# A nanobody against Listeria RQC P-site tRNA stabilizing factor

Target, the factor from Listeria monocytogenes serovar 1/2a (possibly one domain of it): MATTMRLDKYLKVSRLIKRRTVAKEVAEKGRIAVNGVTAKPGTNVKSGDELVIRFGPKIVTAKIERLEENAKKEQATEMYTIIKEERTDESR

Starting nanobody (VHH): QLQLVESGGGLVQAGGSLRLSCTASGSTSTMGWFRQGPGKEREFVAVIYWRSGRTYYVDSVKGRFTISRDNAKNTLYLQMNSLKSEDTAVYYCAALTYDEPLSYYWGKGTRVTVSS

Co-folded model of the target and the binder:
Amino acid sequence: MATTMRLDKYLKVSRLIKRRTVAKEVAEKGRIAVNGVTAKPGTNVKSGDELVIRFGPKIVTAKIERLEENAKKEQATEMYTIIKEERTDESR
Amino acid sequence: QLQLVESGGGLVQAGGSLRLSCTASGSTSTMGWFRQGPGKEREFVAVIYWRSGRTYYVDSVKGRFTISRDNAKNTLYLQMNSLKSEDTAVYYCAALTYDEPLSYYWGKGTRVTVSS
């Protein structure tokens, strides 16, 4: 049984981006890729998907581990593994 | 400010073993190991979620490396077995806190050299 979640909700519940309206805006601006494909706020995500999120000069690559509808703080951190962290601040 | 201190690196022959340690100065949500080989980007090796003990590994080390923790000593371990020359790298302890879940704190690194 596969469970999916909207990208913008996932980002908020996992606390990767704390406010859902910000998560929606970041995705709408093309700052998030799912499995290498630029995603939209309503893109469905699932366990095993790889997110690449651009936060200004910072690029975070996270693997989705678990989906939880109502994650507590500790559960939220287990929803993903950050496998890469990059900076582009050399282009100031 | 969370501080991470690694130890246990050294020179070892291929096929050998080493155990890395990392002590954290405070609470973490997630701890793990990354490594950077000569002329390469830093790459993910393994992570353990501090409370649950769940682990994840990069494929190239599965079956050879074991990440573990000692909660009482606030210490992270990496047992590295069946070492290969391609495992040569500076190994970095990394940690996330609940308050900053997107930004790893980094140790200064410990060098592992695997000779053939």

Numbering is sequential along each chain and follows no antibody scheme. The site spans the target's helical stretch from Lys73 to Glu78 and its strand from Tyr80 to Glu85. Target Glu65, Glu74 and Glu78 present an acidic surface to binder residues 49 to 56, while target Leu16 and Phe55 offer a hydrophobic patch to binder Leu102.

All structures and effects on binding are computed with a model, not measured. Each variant is compared with the parent, the best design so far, and its mutations carry forward only if it is favored.

## 1. Positions 96, 99 and 102

Alanine in place of Leu96, glutamine in place of Asp99 and isoleucine in place of Leu102 leave the calculation indifferent. Ile102 extends its packing to target Ile17, Ile53 and Val60, while Ala96 gives up a marginal contact with target Ile82. The wider hydrophobic footprint brings no net gain in this combination.

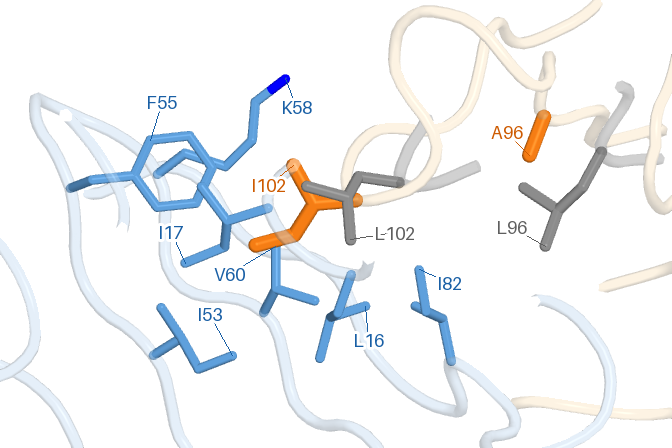
Ile102 and Ala96 near target Leu16, Phe55 and Ile82, with old side chains gray, new ones orange and target residues blue. Only one of the repeated predictions is pictured each time, with dashes for its possible hydrogen bonds; the description keeps to bonds found in a majority of the models.

## 2. Positions 29, 49 and 100

Threonine in place of Ser29, histidine in place of Tyr49 and glycine in place of Glu100 are slightly favored, and all three carry forward. His49 trades hydrogen bonds with target Tyr80 and Thr81 for one with Glu65. The Gly100 backbone bonds to target Lys18, and Thr29 stays against target Thr77. No single mutation can take the credit.

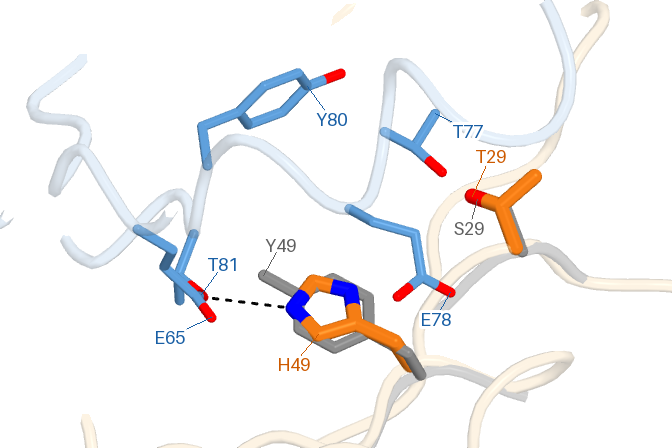
His49 and Thr29 replacing tyrosine and serine, near target Glu65, Thr77 and Glu78.

## 3. Position 51

Serine in place of Arg51 makes little difference. It hydrogen-bonds to target Glu74, which the arginine only grazes, but the binder loses backbone bonds to target Lys18, perhaps offsetting the gain.

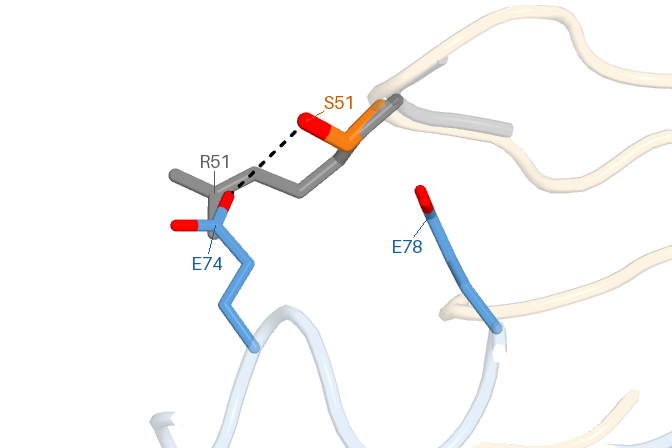
Serine replacing Arg51, beside target Glu74 and Glu78.

## 4. Position 49

The calculation strongly disfavors threonine in place of His49. The shorter side chain bonds to target Glu78 instead of Glu65, and binder Arg54 loses its salt bridge to that same Glu78. Threonine probably lacks the reach to span both glutamates.

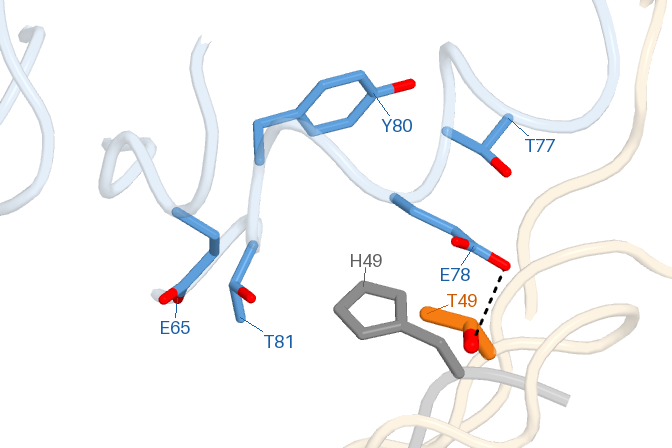
Threonine replacing His49, near target Glu65 and Glu78.

## 5. Position 96

Arginine in place of Leu96 is favored and joins the parent. It keeps leucine's contact with target Ile82 and adds packing and a hydrogen bond with target Tyr80. The likely advantage is a long aliphatic stem that packs while a polar tip bonds.

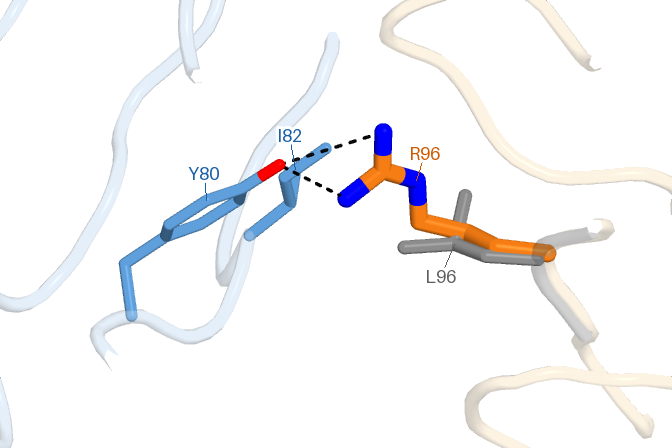
Arginine replacing Leu96, beside target Tyr80 and Ile82.

## 6. Positions 47, 56 and 104

A variant with threonine in place of Val47, leucine in place of Tyr56 and arginine in place of Tyr104 is disfavored. Arg104 gains a salt bridge with target Glu85 but loses tyrosine's hydrogen bonds with target Ile82 and Glu85. Leu56 lets go of target Lys63, while Thr47 still meets target Thr81. Losing either tyrosine could explain the cost.

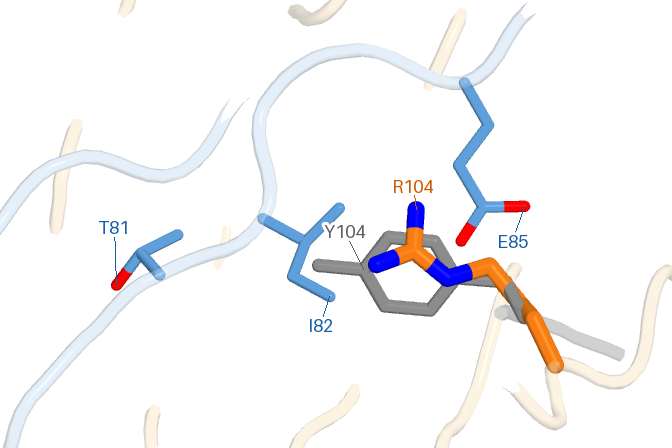
Arginine replacing Tyr104, near target Ile82 and Glu85.

## 7. Position 49

Arginine in place of His49 is disfavored by the calculation. Locally it looks attractive, with a salt bridge to target Glu65 and hydrogen bonds to target Thr77, Tyr80 and Thr81. However, binder Arg51, Ser52 and Arg54 each lose a contact, suggesting that the longer side chain unsettles its loop.

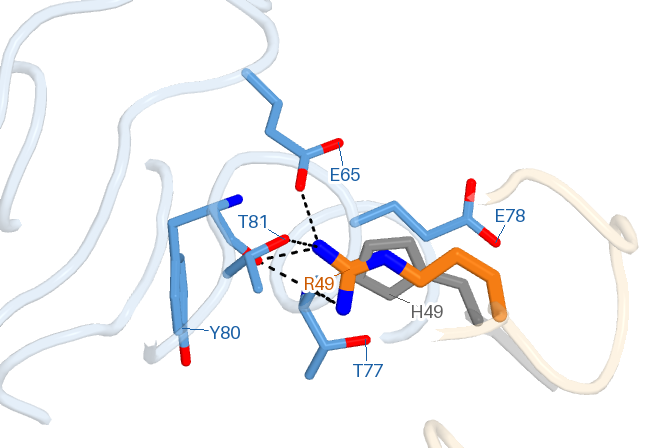
Arginine replacing His49, among target Glu65, Thr77, Tyr80 and Thr81.

## 8. Position 102

The calculation favors proline in place of Leu102, giving a new parent. Proline keeps target Leu16 and Phe55 but releases Ile82. Elsewhere, binder Thr29 bonds to target Thr77, and the backbones of binder Trp50 and Arg51 bond to target Glu78. The ring may restrain its loop in a way that seats the whole binder better.

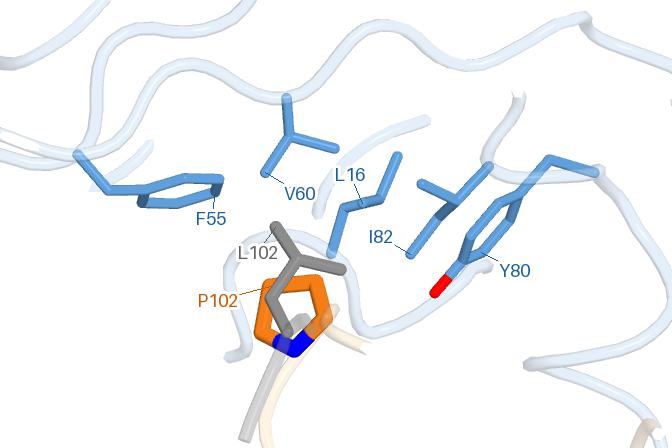
Proline replacing Leu102, near target Leu16, Phe55 and Ile82.

## 9. Positions 29, 30 and 56

Together, arginine in place of Thr29, histidine in place of Thr30 and serine in place of Tyr56 are strongly disfavored. His30 gains bonds to the target backbone and Ser56 to target Glu65. Those gains appear outweighed by the loss of tyrosine's packing on target Lys63 and Thr81, and of the parent's hydrogen bonds to target Glu65, Thr77 and Glu78.

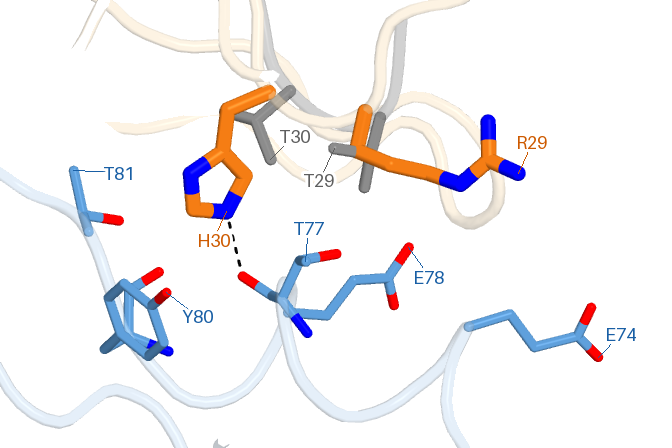
His30 and Arg29 replacing threonines, near target Thr77 and Tyr80.

## 10. Position 99

Glutamine in place of Asp99 is neither favored nor disfavored. The salt bridge with target Lys73 disappears and glutamine finds no lasting partner, so that ion pair probably contributes little.

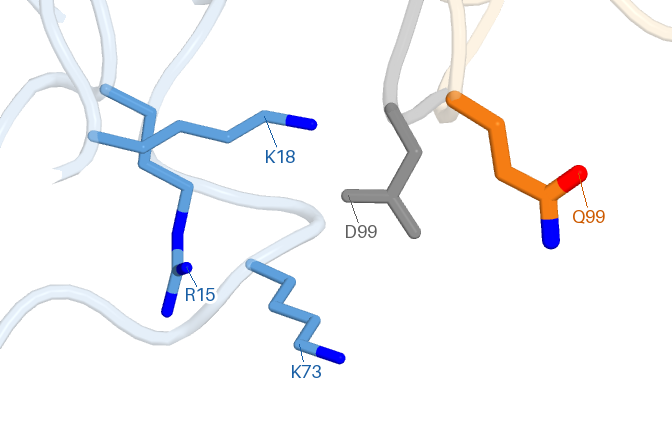
Glutamine replacing Asp99, with target Lys18 and Lys73.

## 11. Position 99

With tyrosine in place of Asp99, the variant stays level with the parent. The ring lies against target Lys73 instead of pairing with its charge, again suggesting a tolerant position.

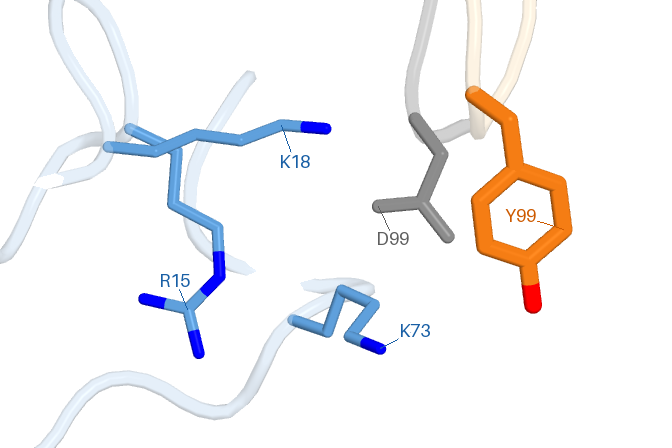
Tyrosine replacing Asp99, with target Lys18 and Lys73.

## 12. Positions 49, 50 and 102

Phenylalanine in place of His49, valine in place of Trp50 and leucine in place of Pro102 are disfavored. Phenylalanine cannot hydrogen-bond to target Glu65, and the backbone bonds from binder positions 50 and 51 to target Glu78 vanish. Leucine covers more of the hydrophobic patch, but reverses a favored mutation.

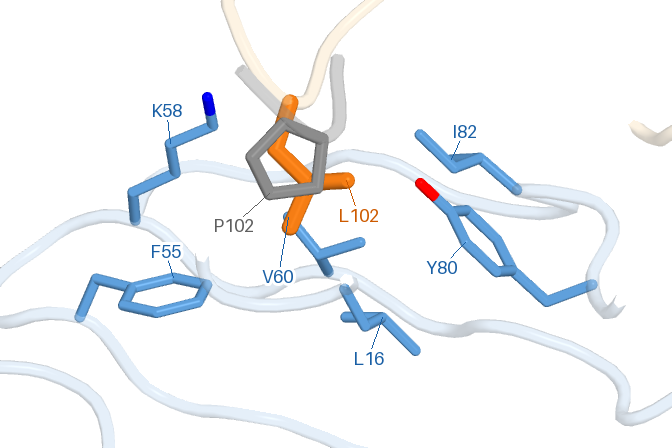
Leucine replacing Pro102, among target Leu16, Phe55, Val60 and Ile82.

## 13. Positions 51, 56 and 102

Asparagine in place of Arg51, glutamate in place of Tyr56 and methionine in place of Pro102 give a variant the calculation disfavors. Met102 reaches additional hydrophobic residues, but Glu56 brings a negative charge beside target Glu65, which loses its bond to binder His49. Repulsion is a plausible cause, though it is not isolated.

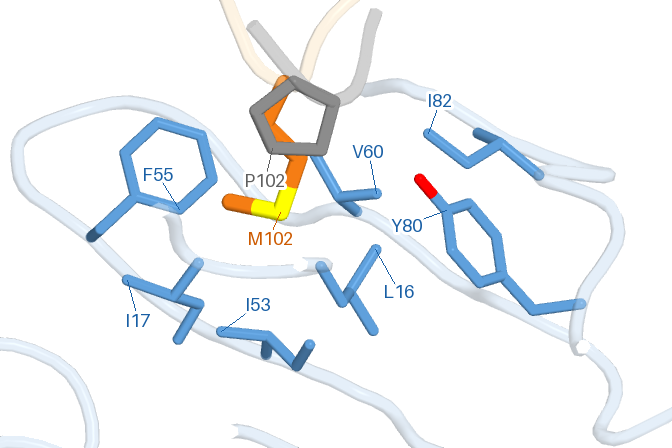
Methionine replacing Pro102, among target Leu16, Ile17, Ile53 and Phe55.

## 14. Positions 29, 51 and 104

Tyrosine in place of both Thr29 and Arg51, with leucine in place of Tyr104, has no appreciable effect. Tyr29 leaves target Thr77, while Tyr51 retains the backbone bond to target Glu78. Leu104 preserves packing on target Ile82 and Glu85 and the backbone bond to the latter, which may be enough here.

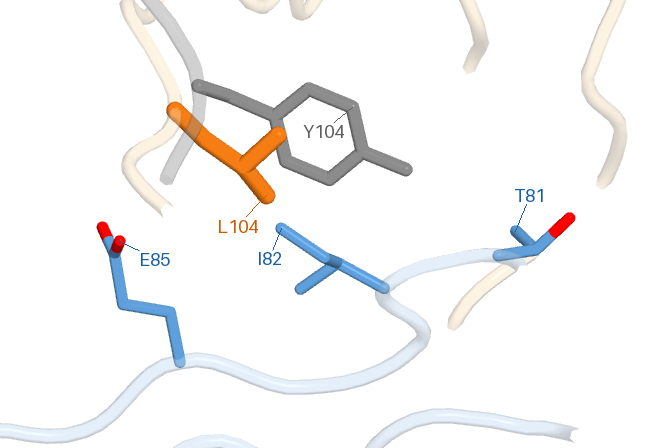
Leucine replacing Tyr104, beside target Ile82 and Glu85.

## 15. Positions 51, 96 and 98

The combination of valine in place of Arg51 and histidine in place of both Arg96 and Tyr98 is disfavored. His96 keeps target Ile82 but loses Thr77 and Tyr80, and His98 only brushes target Glu74. Since Val51 preserves the old contacts and Arg96 is favored on its own, position 96 is the likeliest cause.

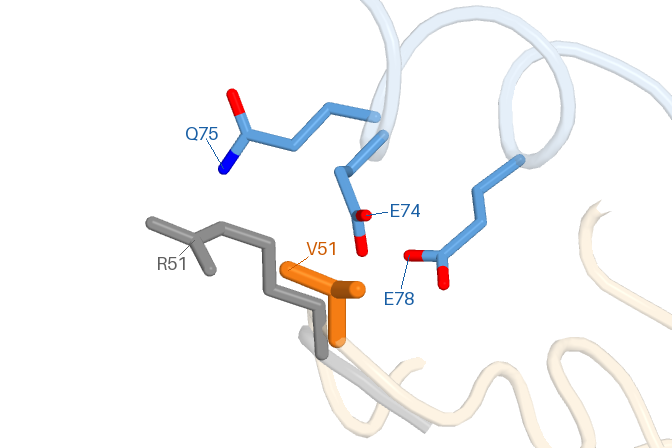
Valine replacing Arg51, beside target Glu74, Gln75 and Glu78.

## 16. Position 51

Serine in place of Arg51 is neutral in this parent too. Packing on target Glu74 and several hydrogen bonds to target Glu78 are lost, and the contacts do not explain why this costs so little.

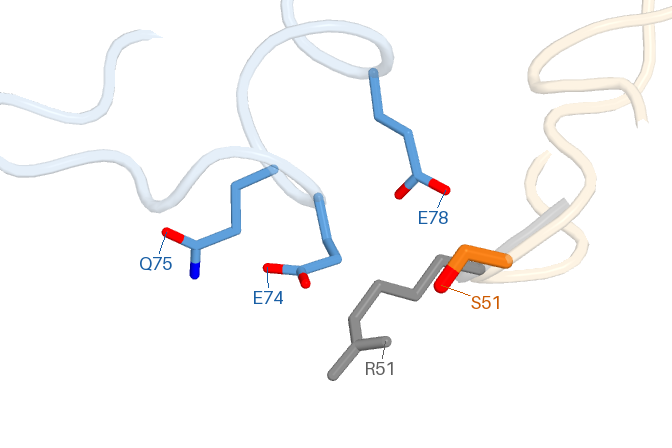
Serine replacing Arg51, near target Glu74, Gln75 and Glu78.

## 17. Position 98

The calculation shows no preference over aspartate in place of Tyr98. Contact with target Glu74 becomes marginal, so the ring's packing there seems dispensable.

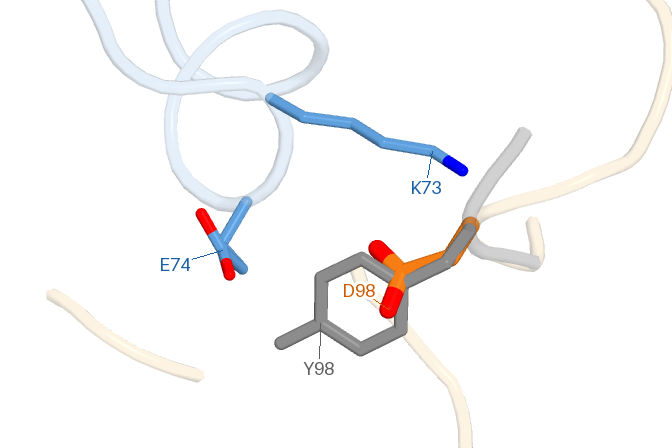
Aspartate replacing Tyr98, near target Lys73 and Glu74.

## 18. Position 51

Histidine in place of Arg51 roughly ties with the parent. It keeps the packing on target Glu74 and the backbone bond to target Glu78, and an added hydrogen bond to target Gln75 brings no evident benefit.

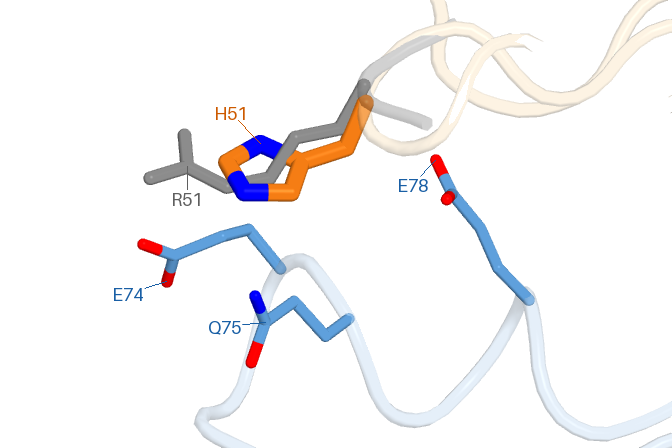
Histidine replacing Arg51, beside target Glu74, Gln75 and Glu78.

## The resulting design

The best design, variant 8, is strongly favored over the start and carries Thr29, His49, Arg96, Gly100 and Pro102: QLQLVESGGGLVQAGGSLRLSCTASGSTTTMGWFRQGPGKEREFVAVIHWRSGRTYYVDSVKGRFTISRDNAKNTLYLQMNSLKSEDTAVYYCAARTYDGPPSYYWGKGTRVTVSS

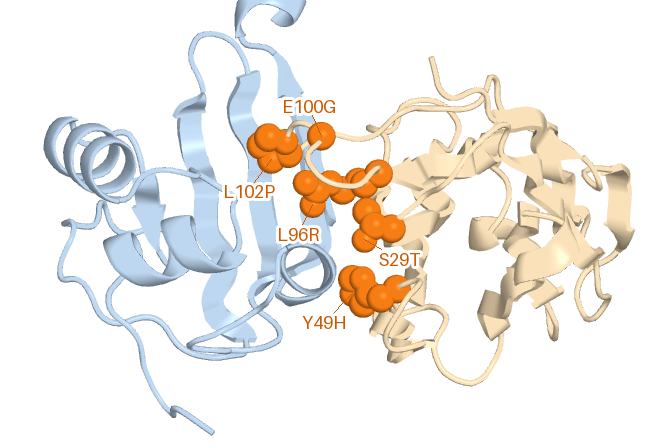
The final complex, target pale blue and binder pale orange, with mutated side chains as orange spheres.

## What this target wants

In this confidently predicted interface, single mutations point to binder positions 49, 96 and 102. The predictions favor histidine at 49, spanning target Glu65 and Glu78, over both the shorter threonine and the longer arginine. At 96 they favor arginine, which packs on and bonds to target Tyr80. At 102 they favor compact proline against target Leu16 and Phe55, and no variant with broader packing there comes out ahead.

Binder Phe34, Phe44, Val47 and Tyr56 supply hydrophobic packing around target Thr81 and Ile83, and Tyr104 lies along target Ile82 and Glu85. Every variant lacking Tyr56 is disfavored, although each carries other mutations. On similarly indirect evidence, the predictions favor a bulky uncharged residue at 104 and no acid at 56.

Binder positions 51, 98 and 99 tolerate the single substitutions tried. The predictions argue against adding salt bridges or contacts for their own sake, especially where they disturb the fit of binder residues 49 to 56 on the target's glutamates.